Edits to an antibody Fv against a DUF7079 family protein

The surface covered by this antibody combined one face of a helix, the loop leading into it, an acidic loop and a tryptophan-bearing stretch. It belonged to a DUF7079 family protein from Xanthomonadales, and the sequence may represent one domain. All structures and effects on binding were computed rather than measured, and may be mistaken.

Target: MDARARMDLWEAFSDFFLDTELDEITFQHAARVVRRSGATRDEAEGVLWNEVFPVLYWNPQSVAGEWAGRPREWLVAHIRPSEGPARKVGPAWIVQEVEGCWEKVLEHLGSHA

Starting Fv: VH: QVQLTESGPGLVAPSQSLSITCTVSGFPLSKSAMHWVRQPPGKGLEWLVVINTLDGPFYNSALKSRLSISKDNSKSQVFLKMNSLQTDDTAMYYCARGYIMDYWGQGTTLTVSS VL: DIELTQSPATLSVTPGDSVSLSCRASQSGEGDFHWYQQKSHESPRLLIKYASQLASGIPSRFSGSGSGTDFTLSINSVETEDFGMYFCQQAGTNTITFGGGTKLEIK

This is the structural model for those sequences.
């Protein structure tokens, strides 16, 4: 997977951490980015858990009444590639929520398999 | 503005049950994790439970057998139940919002006394 | 699980002094470490998130540092509104632990 494709995955997966209601459009978009990246499902899951999650889950985007995403240049400055199988390291109640997001992405990937 | 307000019975006899409510405004409860934390008089903070946006409860293991959490997103309310109260359950009870606890309610006092 | 030891238990200072409060974890956490302030008769207030990030609305005289098992909250030039209790907190996989607190009081 080339560097541009990896950065596209970072941006798509960062939407799971927004302080807004997530809907099927969010997961459909993430699924399209996974397909376009050429990554396997295991590789994309690794990007989510090893690269995006450790940076974004501890840097909450929720502030009172504020909706905000991270710009691409911020993601590129703070996220680093980390190869290997998915490593889910964090509080269980946050991990469970993000697992739900990934399951919805998988549903959209299966629809276009 | 984000607001959290706890309400409860104030005084309860030993062996009875606590039921307290956190009412929230200024954010969608459906999008936030919610915590309960207590503080005995003159002492530190003790985390009790979190409920996540999938309604998954994660309890303090020492208290899990006595605790139950639920919520009603349409009423913007979170509910805590605690069974088999004893005098050492006397404390201020707070609800708090978020992945980290960035907003806290004012607390509600529970006194457990015969 | 994780135990948090705060020191000192009480710190007596004059306004204008600069101080550091220590928190030591019994084991390294996953980086999920925070500091809270609690003034007399008030609810806790988030001060520092993720060891070093200033929470919204917190004055710049507060700062946090540390990693692994040793964490420090620093207050540069203590003001009269800063007196009260300070708690550290660490999240583990299935639990949240608070330290016993440091009382910052007027000398």
């Amino acid at each position: 997977m080339d560097a541009r494709a990896r950065m596209d995955l970072w941006e798509a997966f960062s939407d799971f951490f927004l302080d807004t209601e997530l809907d099927e459009i969010t997961f459909q978009h993430a699924a399209r980015v996974v397909r376009r990246s050429g990554a396997t499902r295991d590789e994309a899951e690794g990007v989510l858990w090893n690269e995006v999650f450790p940076v974004l889950y501890w840097n909450p985007q929720s502030v009172a009444g504020e909706w905000a995403g991270r710009p691409r240049e911020w993601l590129v400055a703070h996220i680093r590639p980390s190869e290997g199988p998915a490593r889910k390291v964090g509080p269980a109640w946050i991990v469970q929520e993000v697992e739900g997001c990934w399951e919805k992405v998988l549903e959209h990937l299966g629809s276009h398999a | 503005q984000v607001q959290l307000t706890e309400s409860g019975p104030g005084l309860v006899a030993p062996s009875q049950s606590l039921s307290i409510t956190c009412t929230v405004s200024g954010f969608p409860l459906s999008k936030s994790a919610m915590h309960w934390v207590r503080q005995p008089p003159g002492k530190g903070l003790e985390w009790l439970v979190v409920i996540n946006t999938l309604d998954g409860p994660f309890y303090n293991s020492a208290l899990k057998s006595r605790l139950s959490i639920s919520k009603d997103n349409s009423k913007s309310q979170v509910f805590l139940k605690m069974n088999s109260l004893q005098t050492d359950d006397t404390a201020m009870y707070y609800c708090a919002r978020g992945y980290i606890m960035d907003y806290w309610g004012q607390g509600t006092t529970l006194t457990v006394s015969s | 699980d994780i135990e948090l030891t705060q020191s000192p238990a009480t710190l007596s200072v004059t306004p204008g002094d600069s101080v550091s409060l220590s928190c030591r974890a019994s084991q390294s956490g996953e980086g999920d470490f925070h500091w809270y302030q609690q003034k007399s008769h008030e609810s806790p207030r988030l001060l520092i998130k993720y060891a070093s990030q200033l929470a919204s609305g917190i004055p710049s005289r507060f700062s946090g540092s540390g990693s692994g098992t040793d964490f420090t909250l620093s207050i540069n030039s203590v003001e009269t509104e800063d007196f009260g209790m300070y708690f550290c907190q660490q999240a583990g996989t299935n639990t949240i632990t608070f330290g016993g607190g440091t009382k910052l009081e007027i000398k």

Numbering runs sequentially along each chain. Antibody residues are marked heavy or light, and all others are the target's. In the starting design, which was the first baseline, heavy CDR-H2 lay along Ala92, Trp93, Gln96 and Glu97 of the helix. Heavy CDR-H1 reached Thr20 and Glu21, and the light chain met Trp58, Val89, Ala92 and Trp93.

The first variant combined heavy P28L+K31R with light T93D. Heavy Pro28 had no stable contact, heavy Lys31 touched Glu21 and hydrogen-bonded to the Thr20 backbone, and light Thr93 shared a backbone hydrogen bond with Ala92. The combination was predicted to be harmful. It could not be placed reliably on the target, leaving the cause unclear.

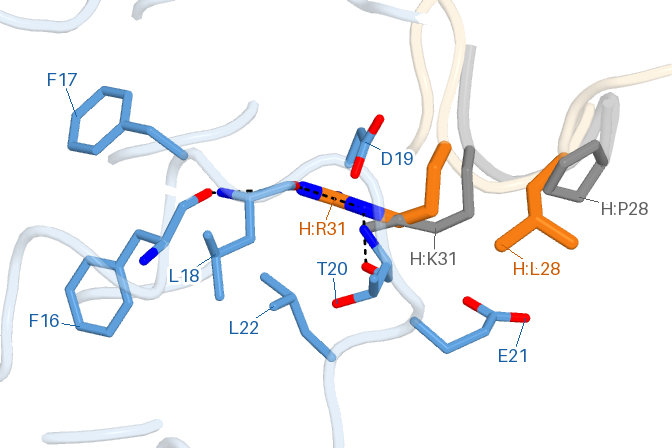
Heavy K31R and P28L near Asp19, Thr20 and Glu21, with old side chains gray, new ones orange and target residues blue. Only one of the repeated predictions is pictured each time, with dashes for its possible hydrogen bonds; the discussion ignores those that don't recur across predictions.

In light E30F+T93D+N94D, light Glu30 had rested against Val89, light Thr93 had bonded to Ala92, and light Asn94 had grazed Ala92. The prediction was again harmful, with no dependable binding geometry. T93D was common to both variants, suggesting that aspartate suited this position poorly, although it was never tested alone.

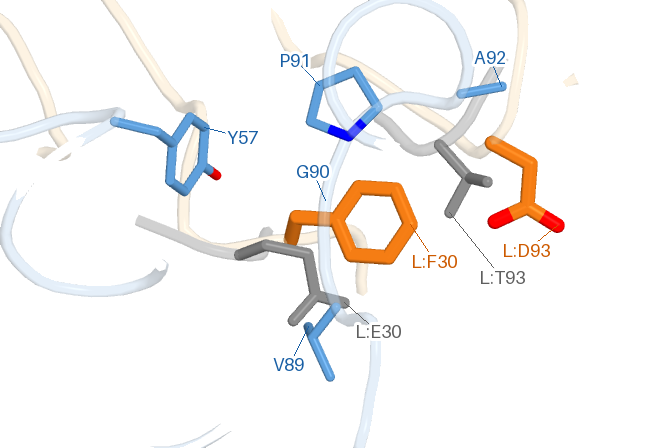
Light E30F and T93D near Val89, Gly90, Pro91 and Ala92.

Heavy V50F+N52E+Y99M altered residues facing the helix. Heavy Val50 touched Trp93, heavy Asn52 hydrogen-bonded to Gln96 and the Trp93 backbone, and heavy Tyr99 lay against Ile94 and bonded to Glu97. These edits were predicted to be harmful. The antibody moved elsewhere, with heavy Glu52 forming salt bridges to Arg32 and Arg36. Added bulk beside Trp93 and negative charge beside Glu97 may have disfavored the original site.

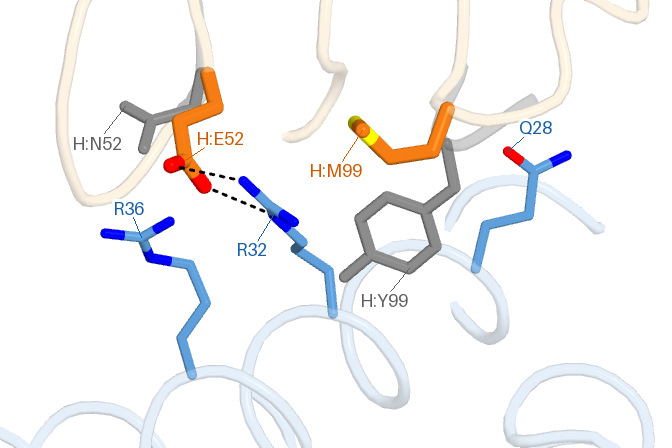
Heavy Y99M and N52E near Gln28, Arg32 and Arg36, with the baseline superimposed on the variant's pose.

Heavy F58Y+Y99N was paired with light E30D. Heavy Phe58 had covered Ala92, Trp93 and Gln96, heavy Tyr99 had met Ile94 and Glu97, and light Glu30 had touched Val89. This set was predicted to be very harmful, and no trustworthy complex emerged to explain why.

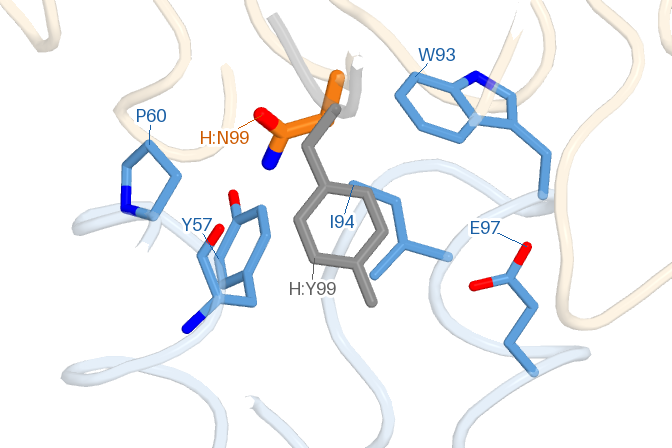
Heavy Y99N near Tyr57, Trp93, Ile94 and Glu97, superimposed on the baseline pose.

Light E30F alone replaced the CDR-L1 glutamate beside Val89. It was predicted to be helpful and became the baseline. The ring extended across Val89, Gly90 and Pro91, although light Gln53 lost contact with Trp58. This nonpolar loop probably suited an aromatic face better than a carboxylate, which is costly to strip of water.

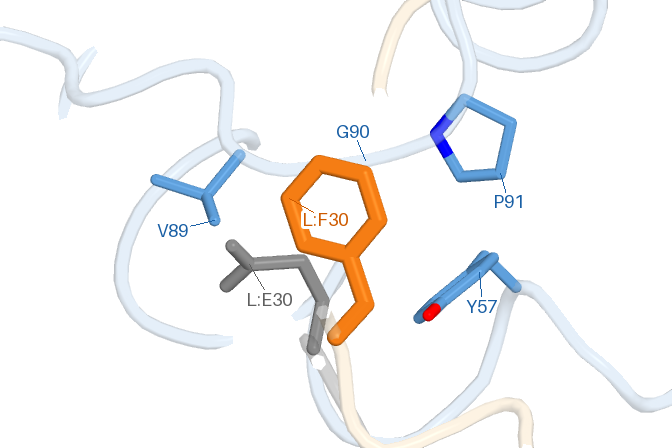
Light E30F beside Tyr57, Val89, Gly90 and Pro91.

Next came heavy T53S with light D32V+T93L. Heavy Thr53 pressed against Glu97 and hydrogen-bonded to it, light Asp32 brushed Pro91, and light Thr93 bonded to Ala92. The result was predicted to be harmful. Those hydrogen bonds survived, and light Val32 met Tyr57 and Pro91, but heavy Ser53 no longer packed against Glu97. Contacts from heavy Asn52 to Trp93 and heavy Ile100 to Trp58 also disappeared, so looser packing may have contributed.

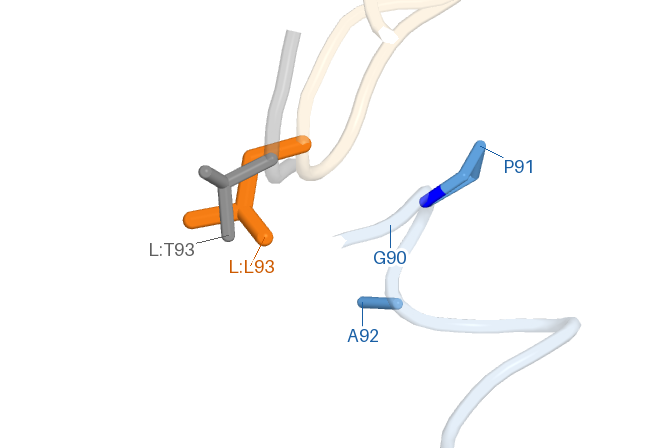
Light T93L near Gly90, Pro91 and Ala92.

Light A91G removed a CDR-L3 methyl group that just reached Pro91 and Trp93. Small as it was, the edit was predicted to be harmful. The antibody shifted, gaining some contacts with Trp93 and Trp58 but separating light Phe30 from Pro91 and breaking the bond between light Thr93 and Ala92. Glycine probably left a gap or made the loop too flexible.

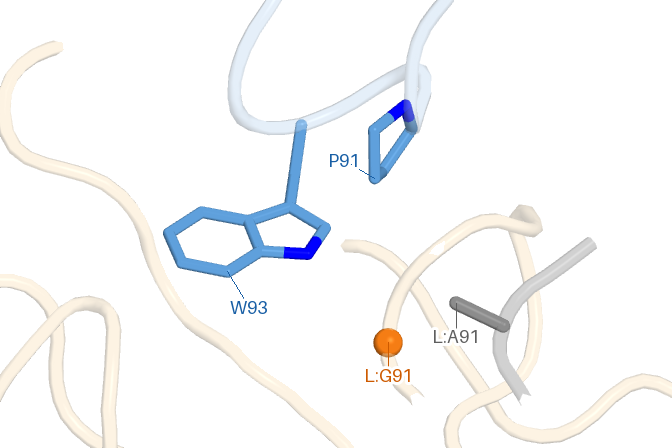
Light A91G beside Pro91 and Trp93.

Light F30Y added a hydroxyl to the ring covering Val89, Gly90 and Pro91. This was predicted to be harmless, with no clear gain, and phenylalanine was retained. Tyrosine kept the packing and hydrogen-bonded to the Gly90 backbone, while heavy Ile100 left Trp58. The ring seemed to matter more than the extra bond.

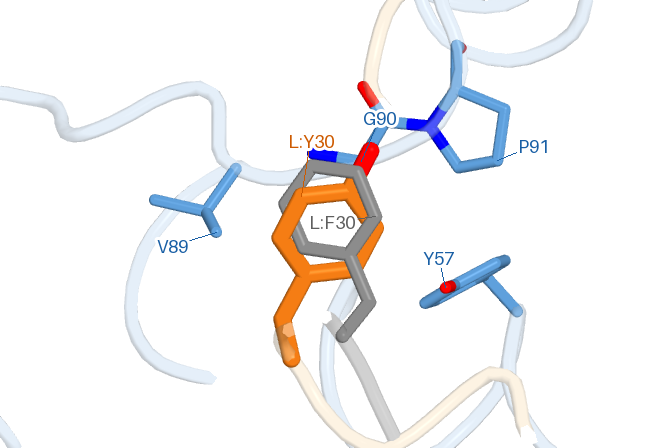
Light F30Y beside Val89, Gly90 and Pro91.

Heavy S32N+L54I+F58Y+Y99N spanned all the heavy-chain loops. Heavy Ser32 skimmed Gln61, heavy Leu54 lay against Gln96 and Glu97, heavy Phe58 covered Ala92, Trp93 and Gln96, and heavy Tyr99 contacted Gln61, Trp93, Ile94 and Glu97. The predicted effect was very harmful, and the antibody's placement was uncertain. F58Y and Y99N had again fared badly together, but their effects could not be separated.

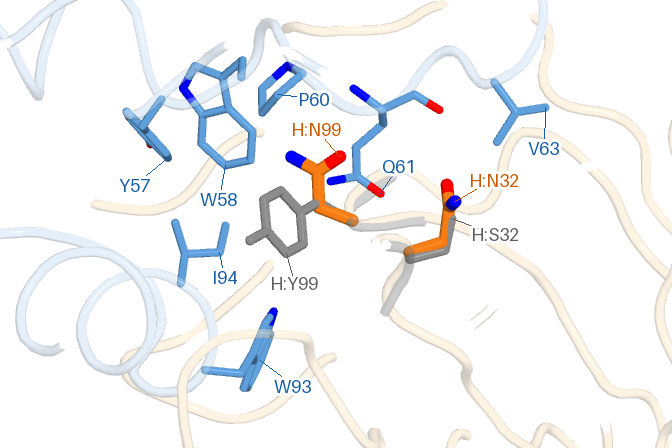
Heavy Y99N and S32N near Gln61, Trp93 and Ile94, superimposed on the baseline pose.

Heavy F27L with light G92D+T95V changed peripheral positions. Heavy Phe27 made no lasting contact, light Gly92 grazed Pro91 and Trp93, and light Thr95 grazed Trp93. Together they were predicted to be harmful. The new side chains added no close contacts. Elsewhere, heavy Arg97 gained a salt bridge to Asp19, light Tyr50 bonded to the Tyr57 backbone, and heavy Ile100 lost Trp58. These changes did not readily explain the result.

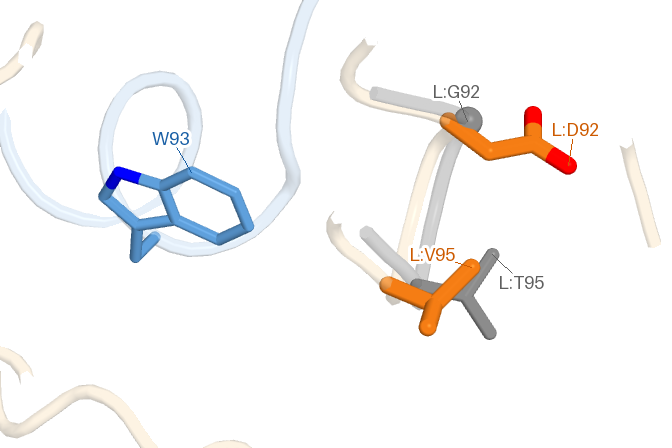
Light G92D and T95V near Trp93.

In heavy P28L+A33Q with light Y50F, heavy Pro28 had been clear of the target and heavy Ala33 had only brushed Gln61. Light Tyr50 had lain against Trp58 and hydrogen-bonded to its backbone. Predicted to be helpful, this variant became the baseline. Heavy Gln33 reached Ile94 and bonded to Glu97, which heavy Tyr99 released. Heavy Leu28 grazed Asp19, and light Phe50 stayed against Trp58 without the bond. Glutamine's longer reach was a plausible, though unisolated, source of the gain.

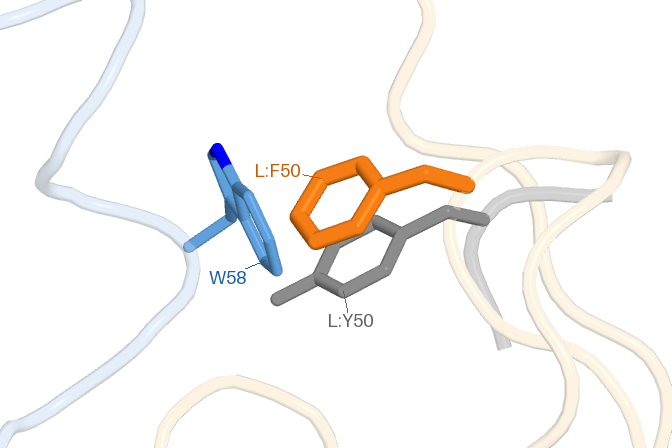
Light Y50F beside Trp58.

Heavy Q33I+F58Y+Y99D replaced the glutamine contacting Ile94 and Glu97, the phenylalanine over Ala92, Trp93 and Gln96, and the tyrosine on Ile94. It was predicted to be harmful. Heavy Tyr58 gained a hydrogen bond to Gln96, but heavy Ile33 could only rest against Trp93 and Glu97, and heavy Asp99 put a charge beside Ile94. Losing a donor to Glu97 while adding an acid nearby was probably unfavorable.

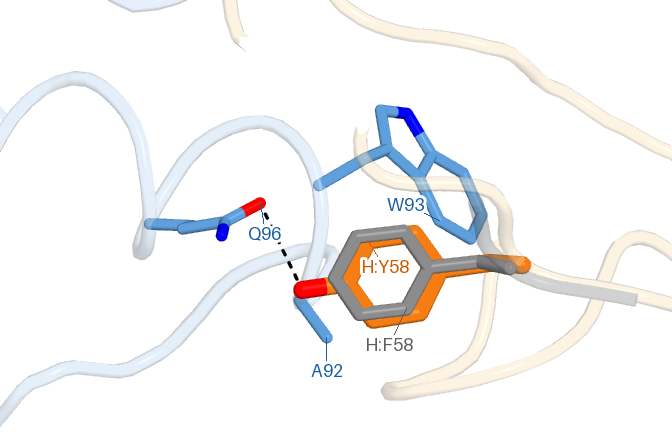
Heavy F58Y beside Ala92, Trp93 and Gln96.

Heavy I100V accompanied light F30M+N94Y+T95V. Heavy Ile100 now lacked a stable contact, light Phe30 covered Val89 through Pro91, and light Asn94 and light Thr95 lay at the fringe of Trp93. This variant was predicted to be harmful. Light Met30 reached the same loop residues and light Tyr94 met Ala92, so the contacts offered little explanation. Flexible methionine may have been a poorer cover than a flat ring.

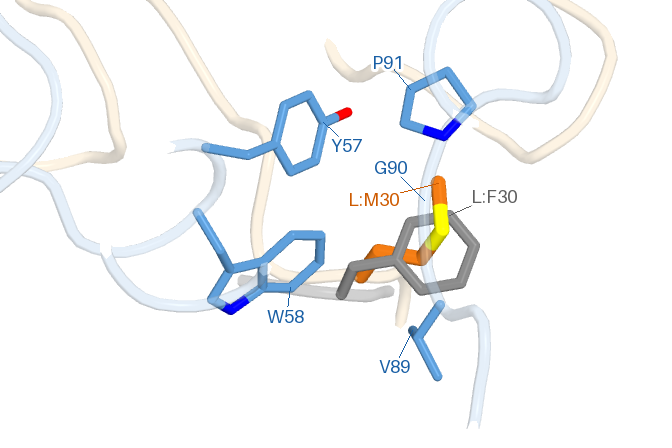
Light F30M near Val89, Gly90 and Pro91.

Heavy K31R+Y99N was combined with light A91V+N94D. Heavy Lys31 ran along Asp19, Thr20 and Glu21, heavy Tyr99 touched Ile94, light Ala91 grazed Pro91, and light Asn94 grazed Ala92 and Trp93. The set was predicted to be helpful and was carried forward as the baseline. Heavy Arg31 hydrogen-bonded to the backbones of Phe16, Leu18 and Thr20, as suits a guanidinium group, and its own backbone bonded to Gln61. Heavy Asn99 bonded to the Tyr57 backbone and contacted Trp58 and Ile94. Light Val91 filled space against Pro91 and Trp93, while light Asp94 stayed peripheral. No single edit could be credited, but K31R, Y99N and N94D had all appeared in harmful variants, so their context evidently mattered.

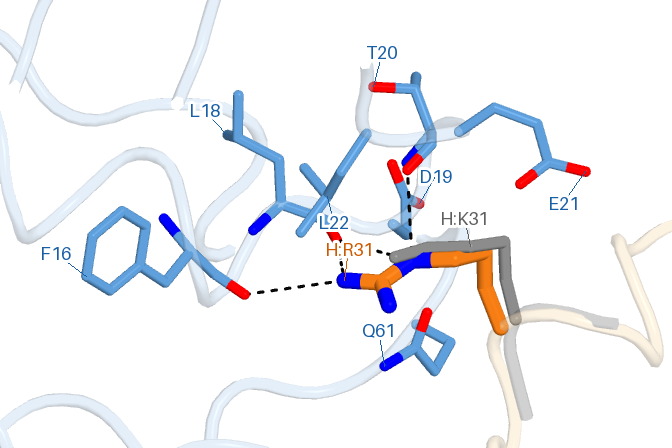
Heavy K31R beside Phe16, Leu18, Asp19, Thr20, Glu21 and Gln61.

Light F50Y restored the hydroxyl on the ring beside Trp58. The reversal was predicted to be harmless but no improvement, and it was not adopted. Tyrosine touched Trp58 without regaining its hydrogen bond, suggesting that either ring sufficed.

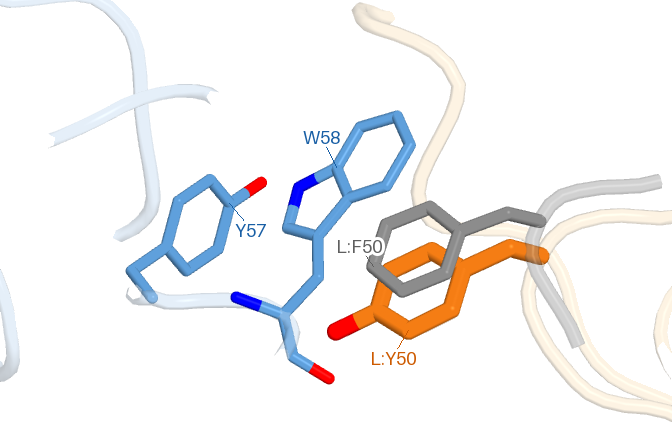
Light F50Y near Tyr57 and Trp58.

Heavy N52F replaced the asparagine that bonded to Gln96 and the Trp93 backbone and nestled against Trp93 and Glu97. Alone, it was predicted to be very harmful. The ring touched Trp93, Ile94 and Glu97 but could form neither bond. Heavy Gln33 and the heavy Thr53 backbone also lost their bonds to Glu97, despite which heavy Arg31 gained a salt bridge there. A bulky nonpolar group apparently disrupted a closely fitted polar network.

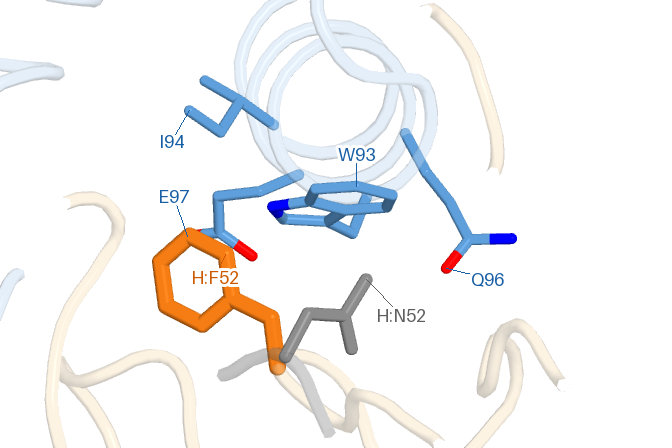
Heavy N52F beside Trp93, Ile94, Gln96 and Glu97.

Heavy Q33N+N52L+Y103V shortened the glutamine bonded to Glu97, replaced the asparagine bonded to Trp93 and Gln96, and removed a tyrosine that skimmed Val63. The prediction was very harmful, with no reliable placement. Leucine also lacks an amide, so the result fitted a need for one at heavy position 52, though the other edits may have contributed.

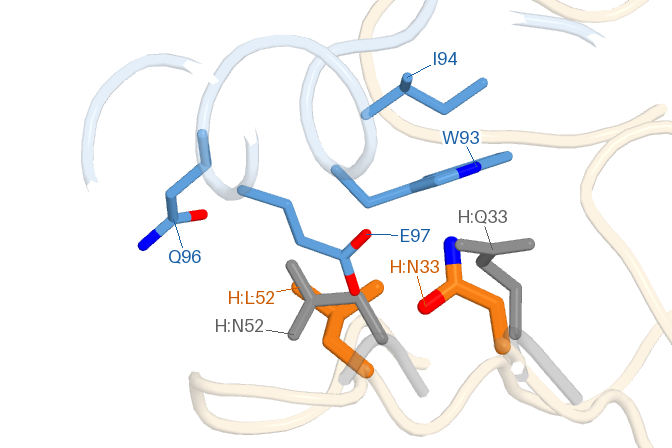
Heavy N52L and Q33N near Trp93, Ile94, Gln96 and Glu97.

Heavy S32Y enlarged a residue that just reached Gln61. It was predicted to be harmless, leaving the baseline in place. The tyrosine lay against Asp19 and hydrogen-bonded to it, but a bond to a probably exposed acid may have gained little over water.

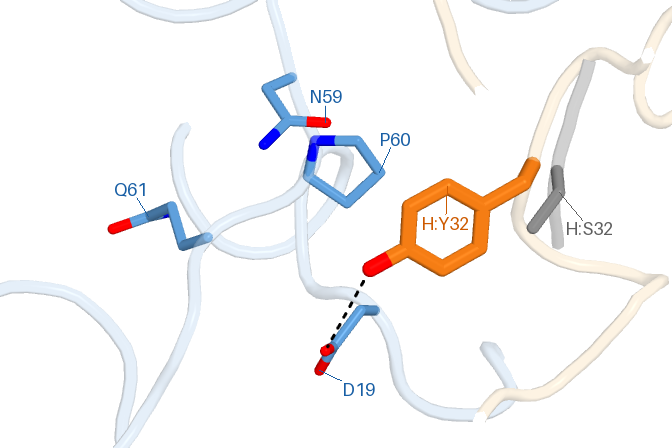
Heavy S32Y near Asp19 and Gln61.

The best design carried heavy P28L+K31R+A33Q+Y99N and light E30F+Y50F+A91V+N94D. It was predicted to bind far better than the starting design, with a confidently modelled interface.

Final Fv: VH: QVQLTESGPGLVAPSQSLSITCTVSGFLLSRSQMHWVRQPPGKGLEWLVVINTLDGPFYNSALKSRLSISKDNSKSQVFLKMNSLQTDDTAMYYCARGNIMDYWGQGTTLTVSS VL: DIELTQSPATLSVTPGDSVSLSCRASQSGFGDFHWYQQKSHESPRLLIKFASQLASGIPSRFSGSGSGTDFTLSINSVETEDFGMYFCQQVGTDTITFGGGTKLEIK

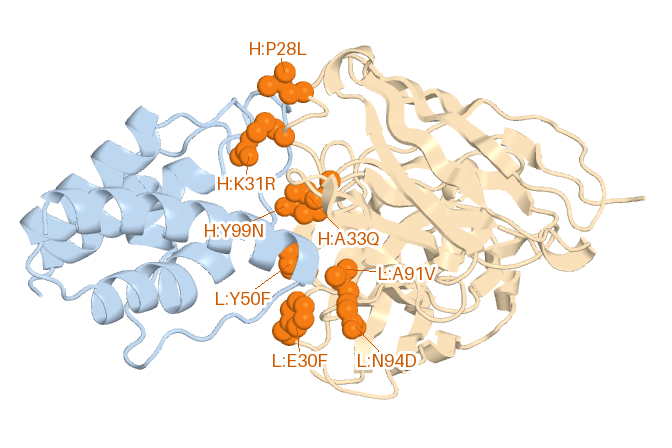
The final complex, with the target pale blue, the antibody pale orange and side chains differing from the start as orange spheres.

Overall, the predictions favored polar partners along the Trp93 to Glu97 helix, most clearly a small amide at heavy 52, supported by heavy Gln33 and heavy Thr53 at Glu97. Nonpolar side chains, including heavy Val50, heavy Phe58 and light Ile96, surrounded Trp93. The Val89 to Pro91 loop favored an aromatic ring at light 30, and Trp58 accepted either phenylalanine or tyrosine at light 50. Arginine at heavy 31 for the Phe16 to Thr20 backbone, asparagine at heavy 99 and valine at light 91 were favored as a group.

The predictions argued against a bulky nonpolar residue at heavy 52 and glycine at light 91. Less certainly, since these edits were never isolated, they disfavored tyrosine at heavy 58 and acids at heavy 52, heavy 99 and light 93. Extra hydrogen bonds to Gly90 or Asp19 brought no predicted gain.